# Substitutions in a minibinder against a Sphingomonadaceae dehydratase

The target was a dehydratase from Sphingomonadaceae.

Target sequence: MRKFDELSVGETRQSEFVELTEHAIRAFAEQFDPQWFHIDPDAAKASPFGGLIASGAHLISLWRRIDHAINGDIAYQCGVGMENVKFVRAVSAGERLRLRSEIVAMRPSSTQAERGLVTMAYLMSNQDGETVMTLTALNLVYR

Starting binder sequence: ESPNLQVVRMMLEQAREALKVAEPEHRESIKKFIKFLEDLIKDAVENGHSGRTPEQLQAIYKKFFKESGIDKVKLFSLIFQ

Modelled complex:
Amino acid sequence: MRKFDELSVGETRQSEFVELTEHAIRAFAEQFDPQWFHIDPDAAKASPFGGLIASGAHLISLWRRIDHAINGDIAYQCGVGMENVKFVRAVSAGERLRLRSEIVAMRPSSTQAERGLVTMAYLMSNQDGETVMTLTALNLVYR
Amino acid sequence: ESPNLQVVRMMLEQAREALKVAEPEHRESIKKFIKFLEDLIKDAVENGHSGRTPEQLQAIYKKFFKESGIDKVKLFSLIFQ
């Protein structure tokens, strides 16, 4: 596990592509965000996107799964928060998504020597290189 | 009324809600889409087109986005999240 002093501002990680299937979109949204454009394929055909689109909550959940795969070697103590979540483009069934992370700021704790704050910027993009979501996460990391 | 016309009405309602909270740079696109949906519903009701198929609706949407120059996928990220 990499600790705070083993990290550097400017460090980037990038995932492989993952496909977001219609079945996955429906299954997630039926539980967590049951809006018609996420769960009803027949209704969605009558919309300009011609089919289901993924819930923004689903994209946030995918961010957590993919980040664990590419940054799970960091000695996280806990998440402090997420900021500036922006949904930039709708994601249709069958698109492939990839996550890029960058460490953009690091600040040692002035009162606790065993940890530091790490700020990470994330960009999720589709198969055409188009940004679909951005956000910033704040984490405490063991020193 | 047909399920497909109901979808058009649901989109209109969501576009109106999105306009209330839209950043200034997005308001014009959302307003144009609202007007387009209002006109589409009016035509369907007044001229007997309430039974349009998804294929007929796709052709109408495609013409609107081409003529308006609005980026459909970006607009929908503002209205449908």

All structures and binding effects described here were computed, and none were measured.

## Y61F+F65A

Against the starting design, the Y61F+F65A mutant was predicted to be equivalent. In the binder's third helix, Tyr61 had lain against target Ala46, Ser47 and Pro48 and hydrogen-bonded to the Ala46 backbone. Phe61 kept only the Ser47 and Pro48 contacts, while Ala65 lost the contact Phe65 had made with Pro48. The hydroxyl at 61 and the ring at 65 thus seemed dispensable. The starting design remained the incumbent, the best design so far and the parent of the next mutant.

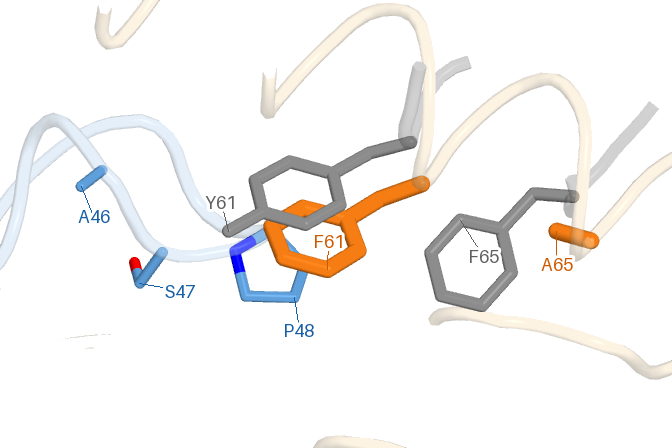
Y61F+F65A beside target Ala46, Ser47 and Pro48, with old side chains in gray, new ones in orange and target residues in blue. The close-ups each come from a single predicted structure, whose polar contacts are dashed; the description keeps to bonds found in a majority of the models.

## V73N

The V73N mutant was predicted to bind more tightly than the incumbent, and replaced it. Like valine, asparagine at this site in the fourth helix rested against target Arg89 and shared a backbone-to-backbone hydrogen bond with Ala90. It also reached target Phe49, which plausibly explained the gain.

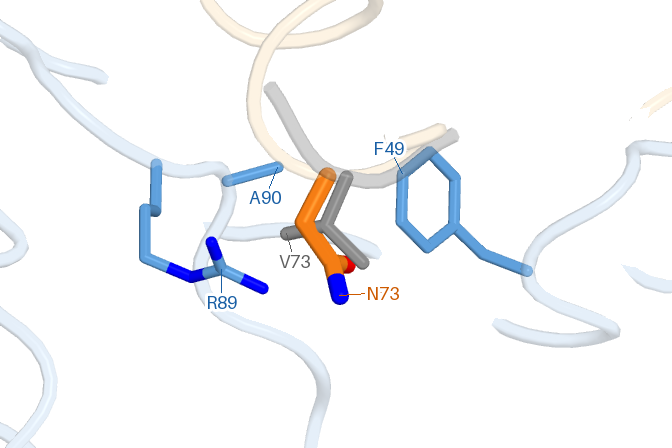
V73N with target Phe49, Arg89 and Ala90.

## Y61D

Carrying Y61D, the modelled complex appeared far less stable than the incumbent. Aspartate touched only target Pro48, and neighbouring contacts failed too: binder Pro54 left target Lys45, and binder Leu57 left target Ala46. A short, charged side chain was probably a poor replacement for a ring spanning this stretch.

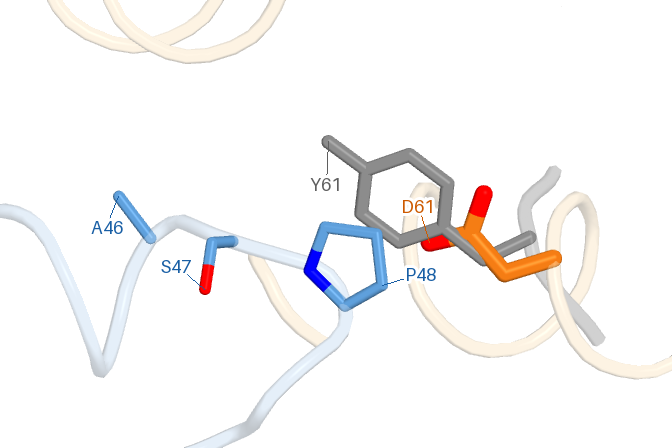
Y61D with target Ala46, Ser47 and Pro48.

## M10Q

The predicted effect of M10Q on binding was neutral, and the incumbent stayed. In the binder's first helix, glutamine lay against target Trp36 as methionine had. The two side chains have similar length and flexibility, which may have mattered more than polarity.

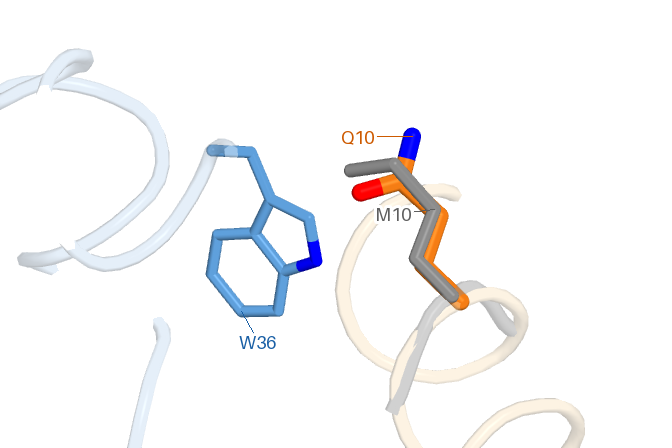
M10Q with target Trp36.

## Y61F+D71N

The Y61F+D71N mutant performed like the incumbent in the predictions and was not kept. Phe61 again held target Ser47 and Pro48 without the hydrogen bond to Ala46. In a binder loop, Asn71 gave up the salt bridge from Asp71 to target Arg89. That ion pair may have been worth little, or new contacts, such as binder Phe76 against Arg89, may have offset its loss.

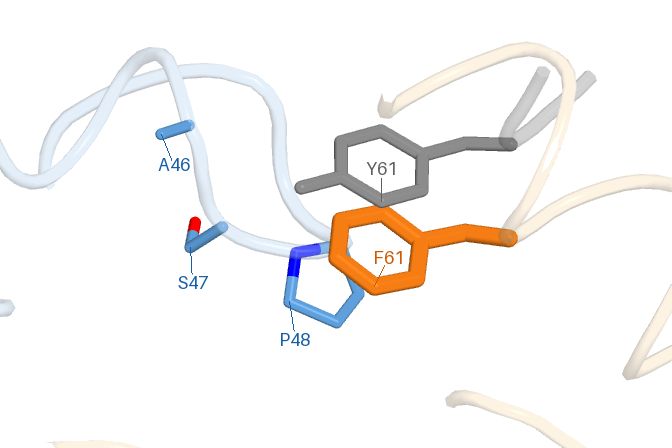
Y61F with target Ala46, Ser47 and Pro48.

## Y61A

With Y61A, predicted binding weakened greatly relative to the incumbent. Alanine retained only target Pro48, while binder Leu57 lost target Ala46 and binder Gln58 lost its hydrogen bond to target Ser47. Since an uncharged residue also fared badly, the missing ring was a likelier common cause than the charge of aspartate.

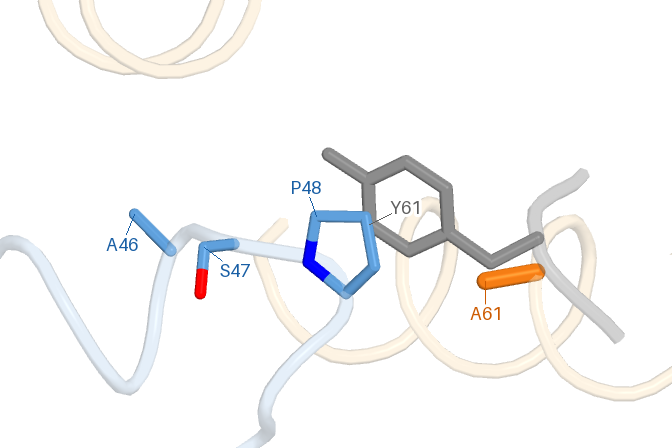
Y61A with target Ala46, Ser47 and Pro48.

## N73D

Compared with the incumbent, N73D was computed to be equivalent, so Asn73 stayed. Aspartate formed a salt bridge with target Arg89, but lost the Phe49 contact and brought its negative charge near target Glu130. The gain and the costs may have cancelled.

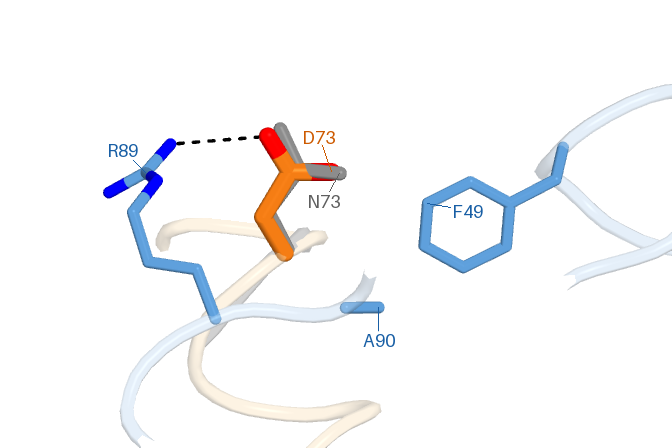
N73D with target Phe49, Arg89 and Ala90.

## N73Y

The complex with the N73Y mutant was predicted to be tighter, making this the new incumbent. Tyrosine had the same target partners as asparagine: Phe49, Arg89 and the Ala90 backbone. Those partners alone did not explain the gain, though a broad ring could plausibly cover the phenyl and arginine side chains more fully.

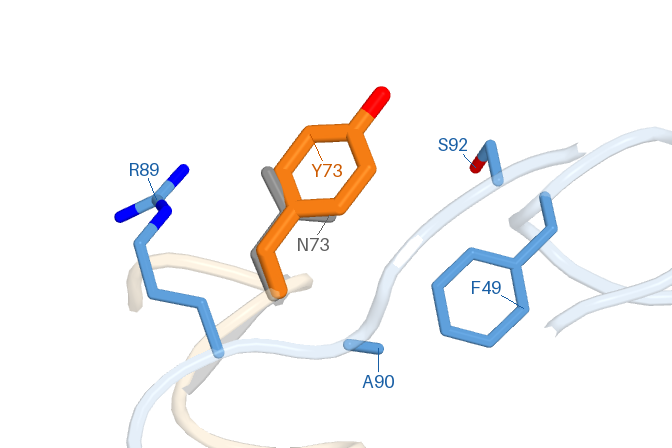
N73Y with target Phe49, Arg89, Ala90 and Ser92.

## Y61I

With Y61I in place, the computed complex looked much less stable than the incumbent. Isoleucine reached target Pro48 but neither Ala46 nor Ser47, and binder Gln58 lost its hydrogen bond to target Lys45. Hydrophobicity alone was apparently insufficient, as a branched side chain lacks the length and flat face of an aromatic one.

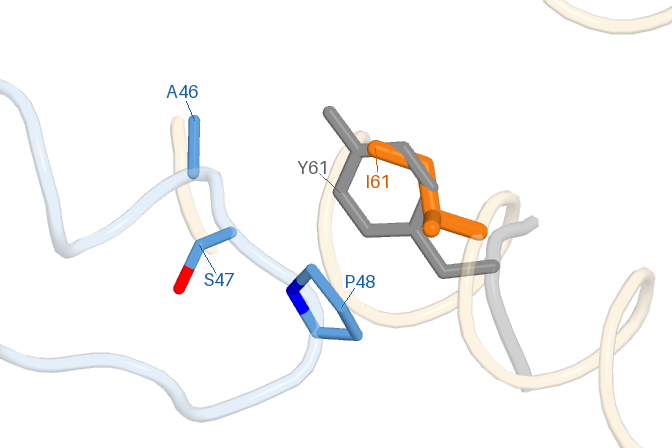
Y61I with target Ala46, Ser47 and Pro48.

## K74L+F80H

For K74L+F80H, the predicted effect on binding was unfavorable. Binder Lys74 had only grazed target Val88 and Arg89, and leucine made no lasting contact. In the binder's terminal loop, His80 kept the contact of Phe80 with target Phe37 and added Trp36. Elsewhere, binder Gln14 left Phe37 and binder Asp71 lost its salt bridge. The decline could not be assigned to either substitution.

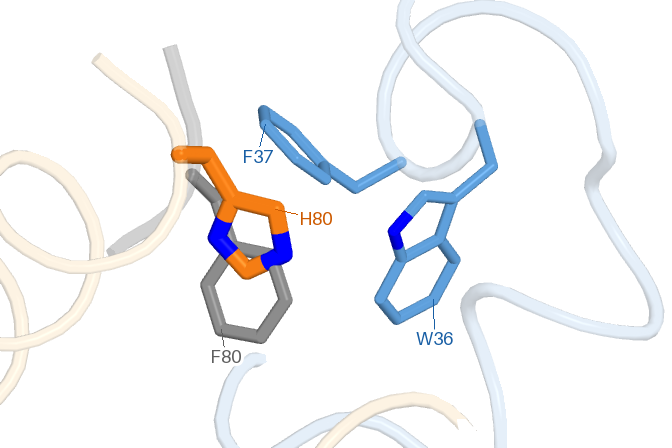
F80H with target Trp36 and Phe37, the old binder superimposed on the new pose.

## L57V

The L57V mutant was predicted to underperform the incumbent by a wide margin. Leu57, in the third helix, had rested against target Ala46. Valine scarcely reached it, and binder Pro54 lost contact with target Lys45. Removing a single carbon and moving the branch point probably loosened the fit of this helix.

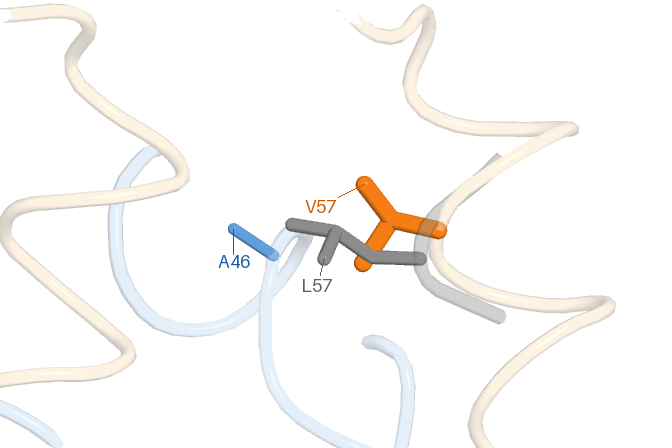
L57V with target Ala46.

## Q58Y

With Q58Y, modelled binding weakened. Gln58, in the third helix, had hydrogen-bonded to the target backbone at Lys45 and Ser47, whereas tyrosine lay against Pro48, Phe49 and Gly50. The backbone bond from binder Tyr73 to target Ala90 also disappeared. Added bulk apparently did not repay the loss of directional polar contacts.

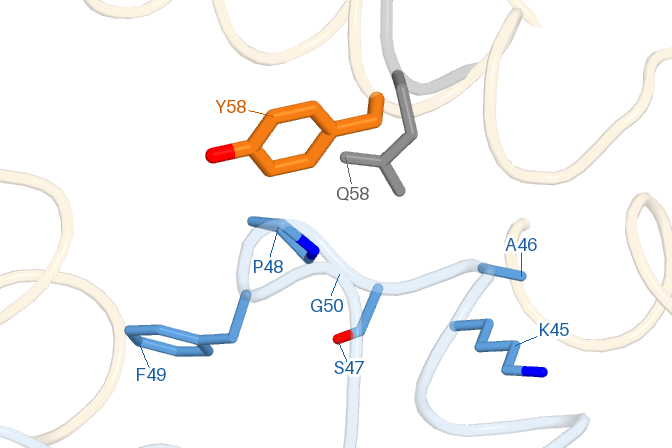
Q58Y with the target segment from Lys45 to Gly50.

## Q14S

Set against the incumbent, Q14S was predicted to be equivalent and was not retained. The shorter serine lost the contact that Gln14, in the first helix, had made with target Phe37. No other contact changed, suggesting that this one contributed little.

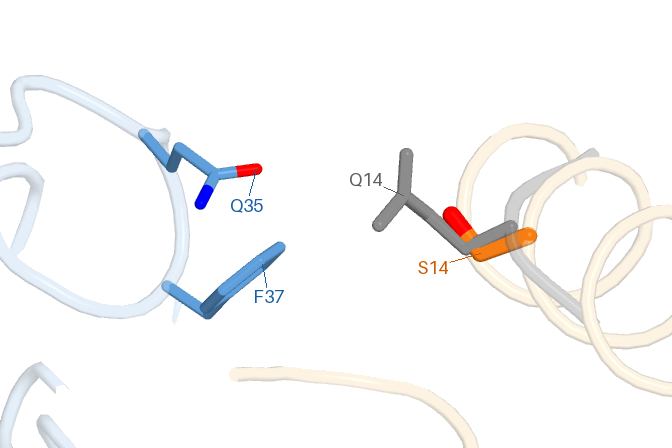
Q14S with target Gln35 and Phe37.

## F65I+Q81Y

The F65I+Q81Y mutant was expected to bind far less tightly than the incumbent. Binder Ile65 no longer met target Pro48. At the binder's C terminus, Tyr81 kept the backbone hydrogen bond to target Gly56 but lost the one to His38. The earlier tolerance of Ala65 cast suspicion on Q81Y, but neither substitution was tested alone.

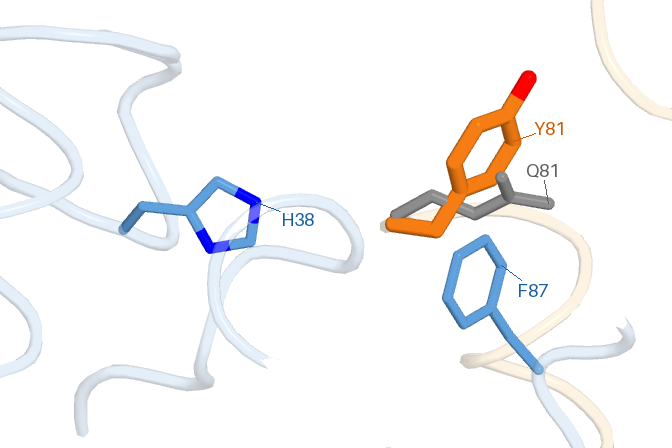
Q81Y with target His38 and Phe87.

## Q58L+Q81I

Carrying Q58L+Q81I, the predicted complex appeared less stable than the incumbent. Binder Leu58 exchanged the hydrogen bonds of glutamine for contacts with target Pro48 and Gly50, and binder Ile81 lost the backbone bonds to target His38 and Gly56. As with Q58Y, the bond to target Ala90 also went. Either substitution, or both, could have been responsible.

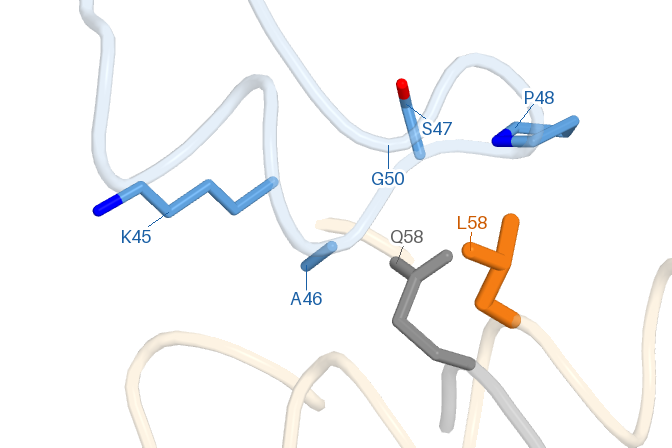
Q58L with target Lys45, Ala46, Ser47, Pro48 and Gly50.

## Y73R+S77A

The computed effect of Y73R+S77A on binding was favorable, and this mutant became the incumbent. Binder Arg73 preserved the contacts with target Phe49, Arg89 and Ala90 and added salt bridges to Glu95 and Glu130. A turn further along the helix, Ala77 gave up the hydrogen bonds of serine to the target backbone at Phe87 and Val88, and sat against Val88 and Arg89. Charge pairing was a plausible source of the gain, although the two substitutions were not separated.

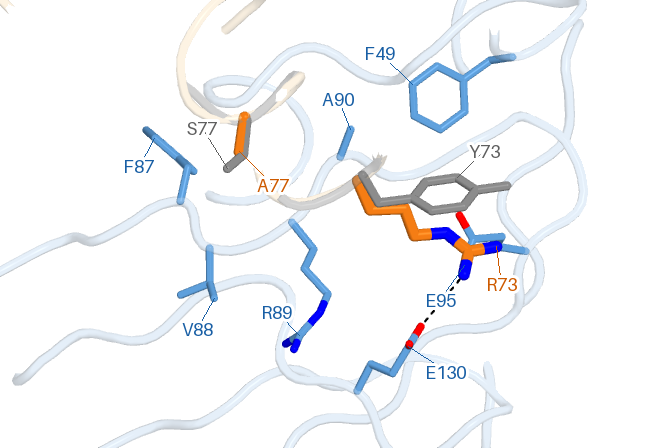
Y73R+S77A with target Phe49, Phe87, Val88, Arg89, Ala90, Glu95 and Glu130.

## V73R+S77A and the preferences of the target

The best design overall arose through V73N, N73Y and Y73R+S77A, a net change of V73R+S77A. It was predicted to bind far better than the start, and its interface was modelled with confidence.

Final binder sequence: ESPNLQVVRMMLEQAREALKVAEPEHRESIKKFIKFLEDLIKDAVENGHSGRTPEQLQAIYKKFFKESGIDKRKLFALIFQ

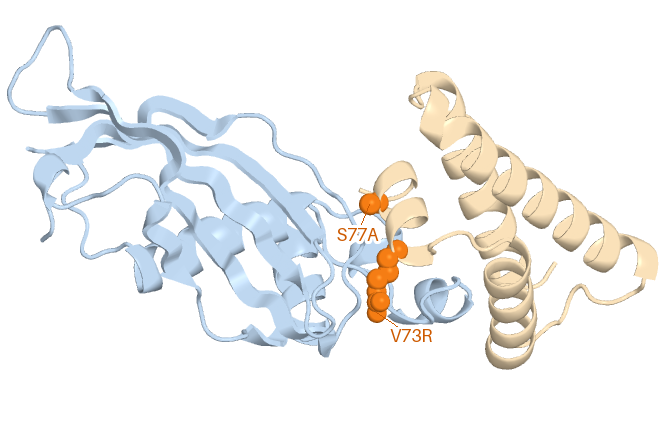
The whole final complex, with the target in pale blue, the binder in pale orange and the side chains changed by V73R+S77A as orange spheres.

The predictions favored a close fit between the binder's third helix and the target segment from Lys45 to Pro48. This meant an aromatic ring at binder position 61, the reach of leucine at 57, and glutamine at 58 to bond with the target backbone. In the fourth helix, they favored a residue at 73 that touched both target Phe49 and Arg89 while keeping the backbone bond to Ala90. Arginine, which also reached the nearby target glutamates, did best there when accompanied by alanine at 77.

Binder positions 10 and 14 tolerated the substitutions tried, and F65A and D71N were each tolerated alongside Y61F. Lys74, Phe80 and Gln81 of the binder seemed safest retained, on the weaker evidence of double mutants. The predictions argued most clearly against small or branched residues at 61, a shorter side chain at 57, and trading the hydrogen bonds at 58 for bulk.